# Nanobody replacements against a bacterial Sel1 repeat family protein

Target, a bacterial Sel1 repeat family protein: MSGRGALVTNRFGWRWLLAAMMVLLSCPFSSAFADPSSRHQLQALAGQGDANAQWMLGQALLTGSLGETDEAEAVRWLQLAADQGHVLAQRDMGMLYEQGQGVTQDVLEAFFWYSLASRQDSSRARLRRDALAAMLTVEQHEAIAARLKGWRPRK

Starting nanobody, numbered sequentially along its chain: QVQLVESGGGLVQAGGSLRLSCAASGFTFSIKSMWWYRQAPGKEREWVAAINSRSGRTWYADSVKGRFTISRDNAKNTVYLQMNSLKPEDTAVYYCNVLVIMTSPGDWDYWGQGTQVTVSA

Structure prediction before any mutation:
Amino acid sequence: MSGRGALVTNRFGWRWLLAAMMVLLSCPFSSAFADPSSRHQLQALAGQGDANAQWMLGQALLTGSLGETDEAEAVRWLQLAADQGHVLAQRDMGMLYEQGQGVTQDVLEAFFWYSLASRQDSSRARLRRDALAAMLTVEQHEAIAARLKGWRPRK
Amino acid sequence: QVQLVESGGGLVQAGGSLRLSCAASGFTFSIKSMWWYRQAPGKEREWVAAINSRSGRTWYADSVKGRFTISRDNAKNTVYLQMNSLKPEDTAVYYCNVLVIMTSPGDWDYWGQGTQVTVSA
Repeated sequence: MSGRGALVTNRFGWRWLLAAMMVLLSCPFSSAFADPSSRHQLQALAGQGDANAQWMLGQALLTGSLGETDEAEAVRWLQLAADQGHVLAQRDMGMLYEQGQGVTQDVLEAFFWYSLASRQDSSRARLRRDALAAMLTVEQHEAIAARLKGWRPRK
Repeated sequence: QVQLVESGGGLVQAGGSLRLSCAASGFTFSIKSMWWYRQAPGKEREWVAAINSRSGRTWYADSVKGRFTISRDNAKNTVYLQMNSLKPEDTAVYYCNVLVIMTSPGDWDYWGQGTQVTVSA
């Protein structure tokens, strides 16, 4: 009952929302992720370093969409995607550190990841970064600024 | 379902006061930090104040320090923003905000509909 049409801004898109399997005759190669072999392929792609697959797998481990939740494992996958510059993974790392979910709460680490995501025009990351900035000392700001200056995406 | 409902906005003369309320539901309020943001016409939304769930510690944007006070009432699941010495620059829609990581896919950053505050010179 929860899936309102006004909320279809969800980036996963409701790939199941339409359930219009035959109406999708002209659709490209998106149908493969609906079955068990597609789940296995997602896990294989994440293991091979695909950043979007890593982000998707991390999200699934947070939400339990693959059956079970595992927040610590989710953080590992999201960290790998975030290290590659995946903007949504960077935002998610910020949120996890801000809340202490799957990791020990750490406002400095949250500020760092939100700052990286905001470089890629994530307005939600910017809003959270700005709120956290008021909680940091001058020394902490300087340390994070130095870390940000030296940071480069892994590839 | 997470819901945040702001109220208490209105038209006020410069130097005046308003108290905003945000009624929260759909999550365990007492363990979540709460936030106020505002958005002036033609500007990006900006952070105003925060209150920590556990310590009760508060933080404020430089532009509002000394004039605004955030508080919470866990028995009523409500966060407040007392705004004193209001300036025309405080004119904005004010939003409360919470971060709740839910089991459903999607964004976990929840916002109310906002309440308009207009400060006349």

Every structure here is computed, and each gain, loss or tie is an estimate rather than a measurement.

## Ser33Pro + Thr103Pro

This mutant ranks level with the parent, the starting nanobody, and is not carried forward. Position 33 in CDR1 makes no steady contact as either residue. In CDR3, Thr103 only grazes target Thr63, and proline brushes that residue and Gly64. The binder's Trp35 loses its packing against target Ala131 and Met135, with no evident net cost.

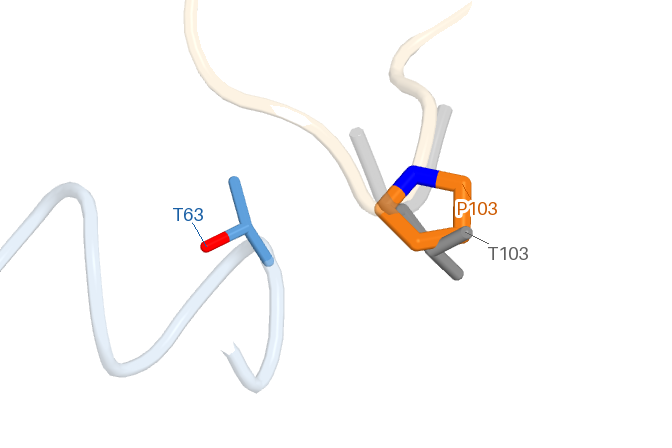
Thr103Pro beside target Thr63, with the old side chain gray, the new one orange and the target blue. Throughout, dashed lines are the polar contacts of just the one model drawn; the text goes by what most predictions agree on, which may be fewer bonds.

## Pro105Trp + Asp109Phe

These CDR3 replacements are predicted to impair binding, and the mutant has no reliable pose. In the parent, Pro105 lightly touches target Asn10 and Thr63, while Asp109 forms a salt bridge with target Arg128. Phenylalanine cannot pair with that charge, and tryptophan trades a backbone restraint for bulk. Either could be responsible.

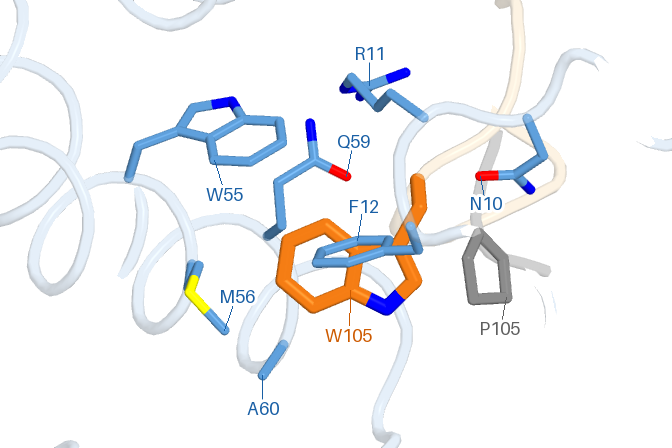
Pro105Trp laid onto the parent's pose, with target residues including Asn10, Trp55 and Gln59.

## Leu99Phe + Ile101Val

The mutant scores below the parent and cannot be placed with confidence. In the parent's CDR3, Leu99 lies against target Met95 and Gln99, and Ile101 against target Gln99 and Gln101. Both replacements stay hydrophobic, but one grows and the other shrinks, which suggests that shape matters on this patch.

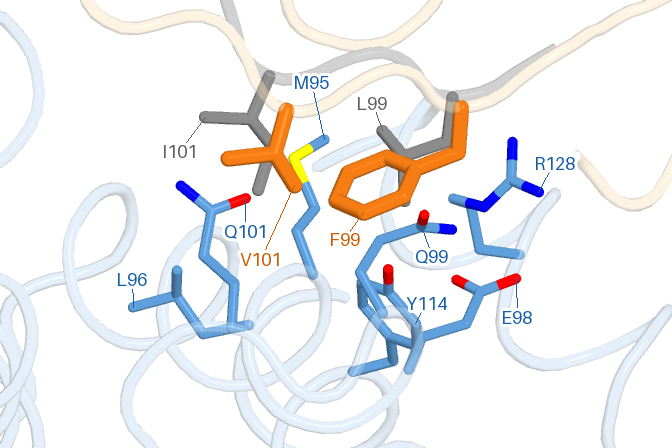
Leu99Phe + Ile101Val laid onto the parent's pose, near target Met95, Gln99 and Gln101.

## Asn97Lys + Ser104Asn

This CDR3 pair ranks lower, with its binding mode uncertain. The parent's Asn97 hydrogen-bonds to target Arg128, whereas Ser104 just brushes target Thr63. Lysine would put a positive charge beside the arginine and cannot accept its hydrogen bond, making it the likelier cause.

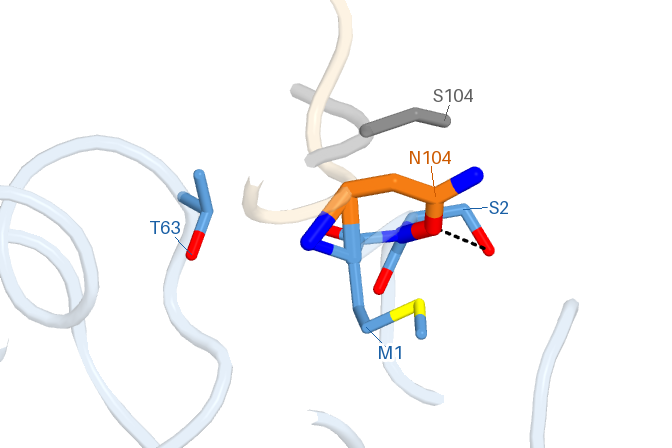
Ser104Asn with target Met1, Ser2 and Thr63.

## Asn97Tyr + Ile101His

Binding is predicted to weaken, and no dependable pose emerges. Tyrosine is much longer than the asparagine that meets target Arg128, and histidine puts a polar ring where isoleucine rests against target Gln99 and Gln101. With both contacts at stake, their shares cannot be separated.

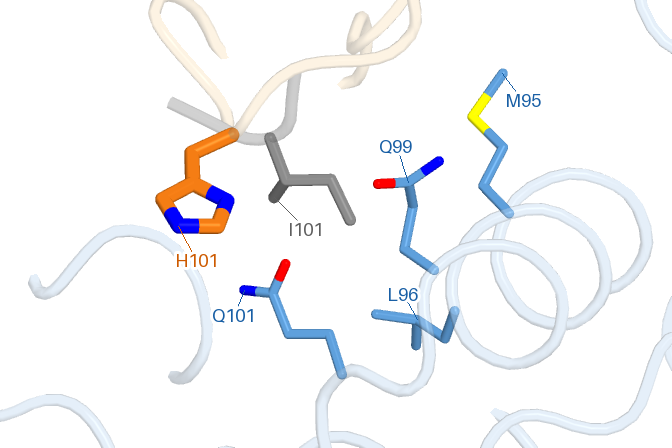
Ile101His laid onto the parent's pose, with target Met95, Leu96, Gln99 and Gln101.

## Asn97Thr + Asp107Tyr

The mutant falls below the parent, and its placement is unresolved. Asp107 in the parent's CDR3 forms salt bridges with target Arg91 and Arg124, which neutral tyrosine cannot reproduce. Threonine is polar but may be too short to reach target Arg128 as Asn97 does.

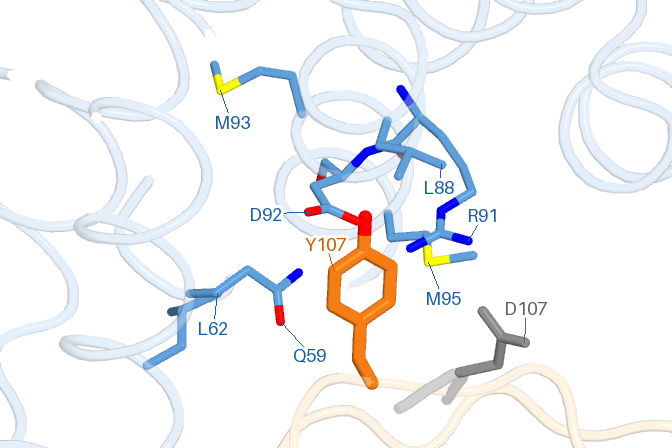
Asp107Tyr laid onto the parent's pose, near target Arg91, Asp92 and Met95.

## Ser104Gly + Asp109Leu

These replacements rank lower and leave the complex poorly defined. Glycine gives up only a glancing contact with target Thr63, though it may loosen CDR3. Leucine, like phenylalanine earlier, removes the charge that pairs with target Arg128, suggesting that a hydrophobic residue suits position 109 poorly.

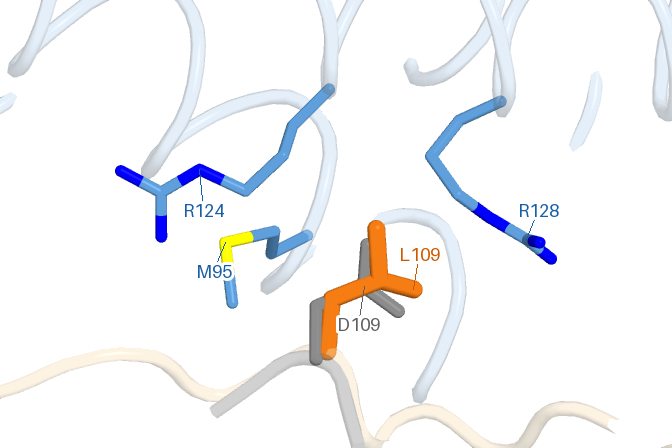
Asp109Leu with target Met95, Arg124 and Arg128.

## Val100Thr + Ile101Leu

This mutant scores far above the parent and takes its place. The local changes in CDR3 are modest. Val100 has no steady contact, while threonine grazes target Met95 and Gln99. Leu101 keeps isoleucine's contact with target Gln101 but no longer packs against Gln99.

The larger change is a shift in pose that engages the framework more closely. The binder's Tyr37 gains a hydrogen bond to target Arg128, its Glu44 packs against target Arg126, and its Arg45 backbone hydrogen-bonds to that same arginine. In exchange, Leu99 leaves target Met95, Asp107 loses its salt bridge to target Arg124, and Trp108 leaves target Gln59. Moving the side-chain branch at 101 and adding a hydroxyl at 100 may let the loop settle differently, but neither replacement can be credited alone.

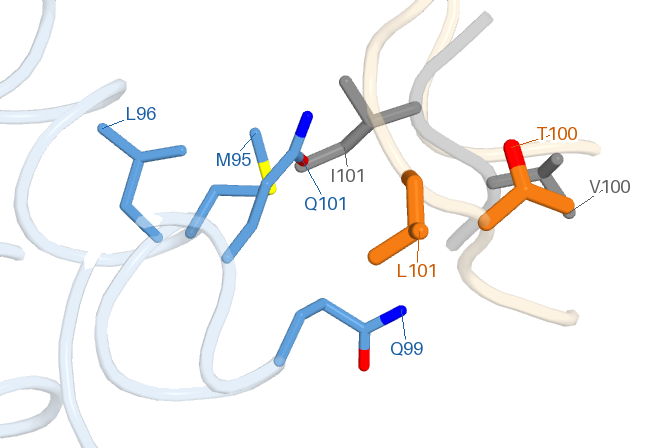
Val100Thr + Ile101Leu with target Met95, Leu96, Gln99 and Gln101.

## Lys32Gln + Thr103Gln

The pair is predicted to impair binding greatly. In CDR1, Gln32 makes a hydrogen bond to target Gln99, which lysine only brushes in the new parent, and position 103 still grazes target Thr63. But the pose moves. Although Trp35 gains target Glu98 and Leu99 regains target Met95, the Arg45 backbone bond to target Arg126 goes, as does Met102's packing against target Met95. The added hydrogen bond apparently cannot repay those losses.

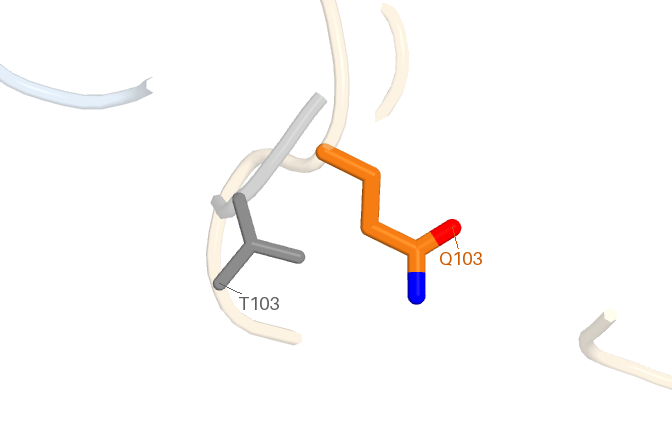
Thr103Gln, with no target residue near enough to draw.

## Pro105Ser + Gly106Tyr

This CDR3 mutant ranks far lower. The parent's Pro105 sits against target Thr63, and its Gly106 backbone hydrogen-bonds to target Arg124. Serine makes no steady contact, and tyrosine lies against target Trp55 and Gln59 without the backbone bond.

Nearby, Met102 loses its hold on target Met95 and Gln101, and Trp108 trades target Arg124 for Asp92, while Leu99 picks up target Met95. The proline and glycine may shape a turn that positions these neighbours.

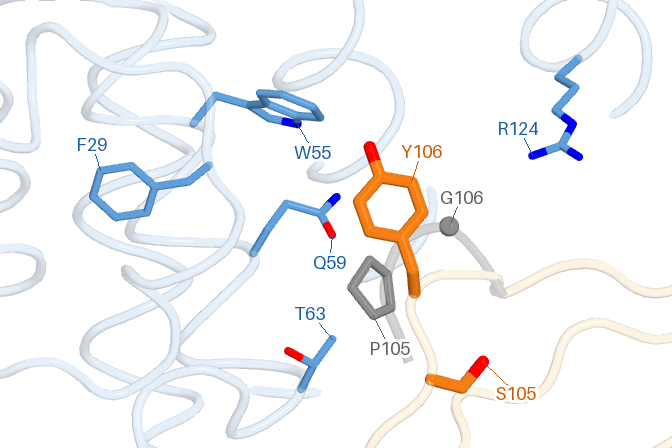
Pro105Ser + Gly106Tyr with target residues including Trp55, Gln59, Thr63 and Arg124.

## Thr103Ser + Gly106Asn

Predicted binding drops sharply. Ser103 loses a faint contact with target Thr63, while Asn106 keeps the backbone bond to target Arg124, so that bond is not sufficient. The pose shifts, and CDR1 residues Lys32, Ser33 and Trp35 gain hydrogen bonds to target Gln101, Gln99 and Glu98, respectively. Meanwhile, Tyr37 loses its bonds to target Leu127 and Arg128, and Glu44 its packing against target Arg126. The framework contacts seem to be worth more.

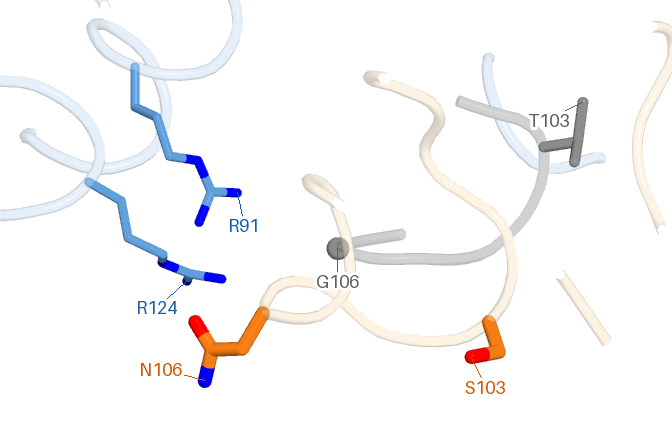
Thr103Ser + Gly106Asn with target Arg91 and Arg124.

## Ser30Asn + Gly106Asp

The mutant scores below the parent. Position 30 in CDR1 has no steady contact before or after, which points tentatively to position 106. Aspartate might seem a natural partner for target Arg124, yet it only grazes that residue, and glycine's backbone bond is gone. The binder's Trp108 also comes away from target Arg128. Glycine probably allows a loop geometry that residues with side chains disturb.

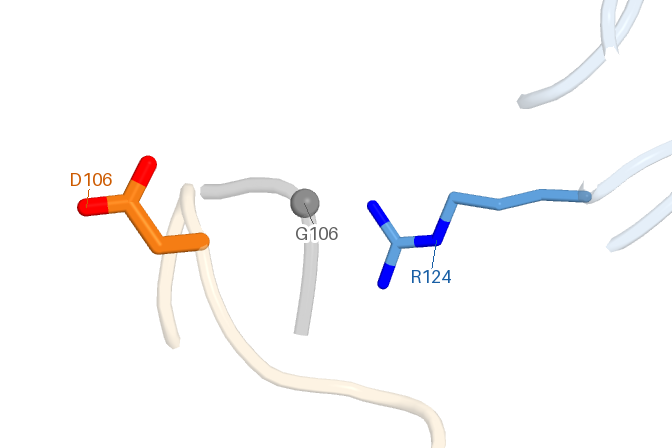
Gly106Asp beside target Arg124.

## Leu99Tyr + Leu101Ile

This combination ranks far lower and yields no trustworthy pose. The parent's Leu99 nestles against target Glu98, Gln99 and Arg128, where a rigid ring may fit badly. Isoleucine is compatible with a defined pose in the starting nanobody, so tyrosine is the stronger suspect, though reverting Leu101, which contacts target Gln101, may also cost something.

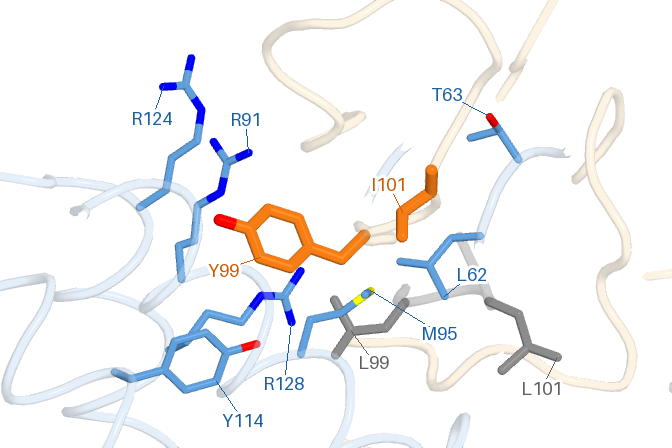
Leu99Tyr + Leu101Ile with target residues including Met95, Tyr114 and Arg128.

## Leu99Trp + Pro105Val

A large loss of binding is predicted, with no convincing placement on the target. Tryptophan brings a still larger ring to the site beside target Glu98, Gln99 and Arg128, echoing the phenylalanine and tyrosine mutants. Valine also removes the proline that rests against target Thr63, so crowding at 99 is only one possible cause.

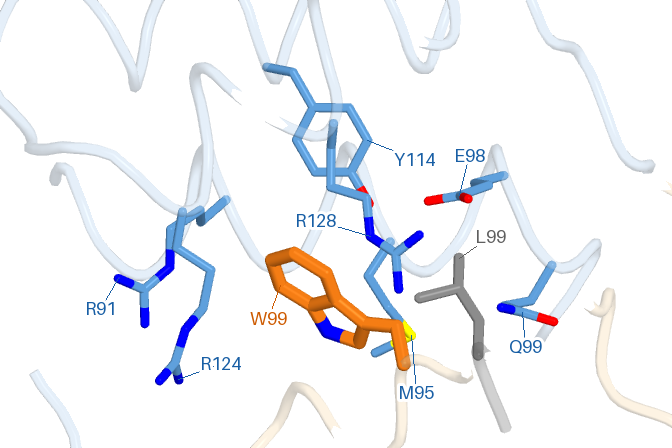
Leu99Trp with target residues including Glu98, Gln99 and Arg128.

## Phe29Ser + Arg54Asn

The mutant scores above the parent and is carried forward. Neither position 29 in CDR1 nor position 54 in CDR2 contacts the target steadily, before or after. The visible gain is that the binder's Trp59 now packs against target Ala134. An adjustment of the loops, or less positive charge facing an arginine-rich surface, might contribute, but the contacts do not really explain the result.

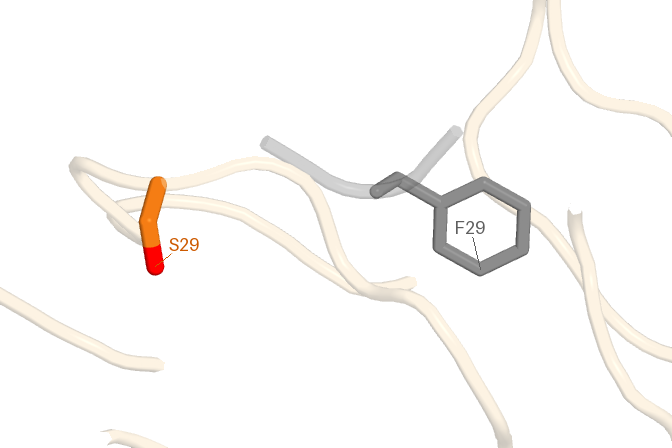
Phe29Ser, with the earlier binder laid onto the mutant's pose and no target residue near enough to draw.

## Leu99Val + Gly106Tyr

These replacements rank far below the updated parent. Valine contacts target Met95 and Gln99, giving up leucine's reach to Glu98 and Arg128. Tyr106 keeps the backbone bond to target Arg124 this time, but the pose shifts.

Lys32 gains packing against target Gln99, and Trp35 against target Ala131 and Met135. Lost are Tyr37's bond to target Arg128, along with Glu44's packing and Arg45's backbone bond at target Arg126. These are the very contacts gained with Val100Thr + Ile101Leu, which supports their importance.

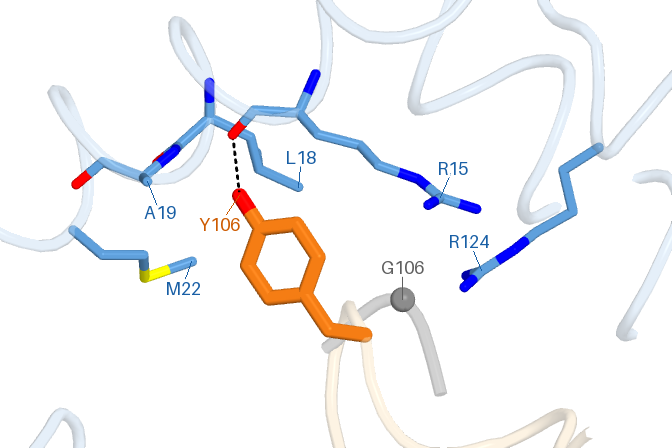
Gly106Tyr with target residues including Arg15, Leu18 and Arg124.

## Leu99Lys + Asp109Tyr

The mutant scores far below the parent, and its pose cannot be pinned down. Lysine would bring a positive charge to where Leu99 meets target Arg128, albeit with target Glu98 nearby. Tyrosine removes the salt bridge that Asp109 makes in this parent with target Arg124. Both changes plausibly work against this basic patch.

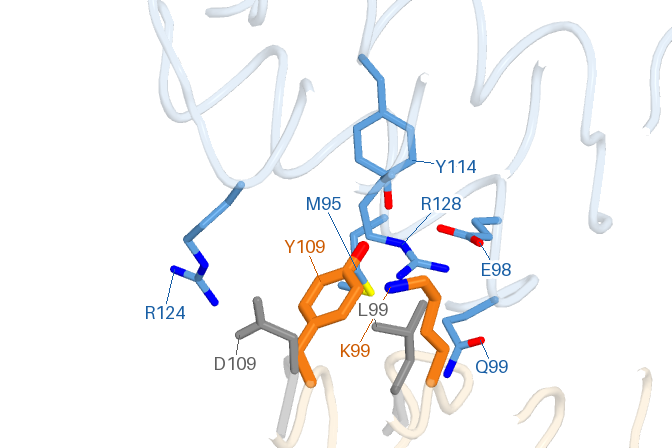
Leu99Lys + Asp109Tyr laid onto the parent's pose, near target Glu98, Arg124 and Arg128.

## The best design and what the target wants

The best design carries Phe29Ser + Arg54Asn + Val100Thr + Ile101Leu. It ranks far above the starting nanobody, and its interface is predicted with confidence.

Its sequence: QVQLVESGGGLVQAGGSLRLSCAASGFTSSIKSMWWYRQAPGKEREWVAAINSNSGRTWYADSVKGRFTISRDNAKNTVYLQMNSLKPEDTAVYYCNVLTLMTSPGDWDYWGQGTQVTVSA

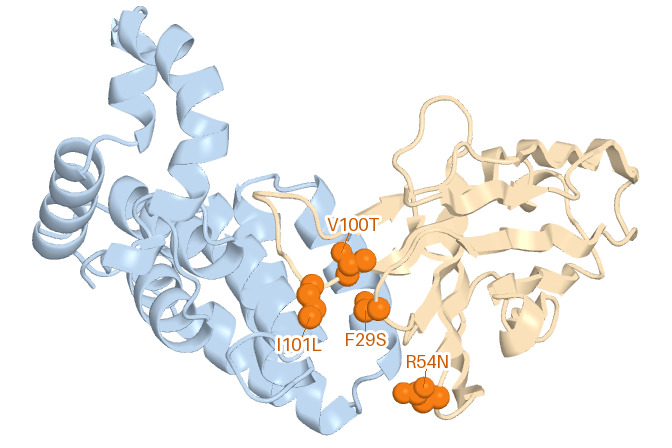
The final complex, with the target pale blue, the binder pale orange and the side chains that differ from the start as orange spheres.

The predictions favor a binder that gives the target's helical arginines acidic or hydrogen-bonding partners. Asp109 pairs with target Arg124, Glu44 and the Arg45 backbone hold target Arg126, and Tyr37 and Asn97 bond to target Arg128. Aromatic residues cover the neighbouring surface: Trp35 meets target Arg128, Tyr37 and Trp111 meet Leu127, and Trp47 and Trp59 span Asp130, Ala131, Ala134 and Met135. These framework and tryptophan contacts are inferred from the poses, as the residues are never replaced.

In CDR3, the favored side chains are leucines at 99 and 101, beside threonine at 100, facing target Glu98, Gln99 and Gln101. Met102 and Trp108 flank target Met95, while Pro105 and Gly106 present the loop to target Thr63 and Arg124.

The predictions argue against rings, a shorter branch or a positive charge at 99, against any of the tested side chains at 106, and against giving up Asn97 or Asp109, though every such replacement comes paired with another. Above all, they disfavor new CDR1 contacts that come at the expense of the framework's hold on target Arg126 and Arg128.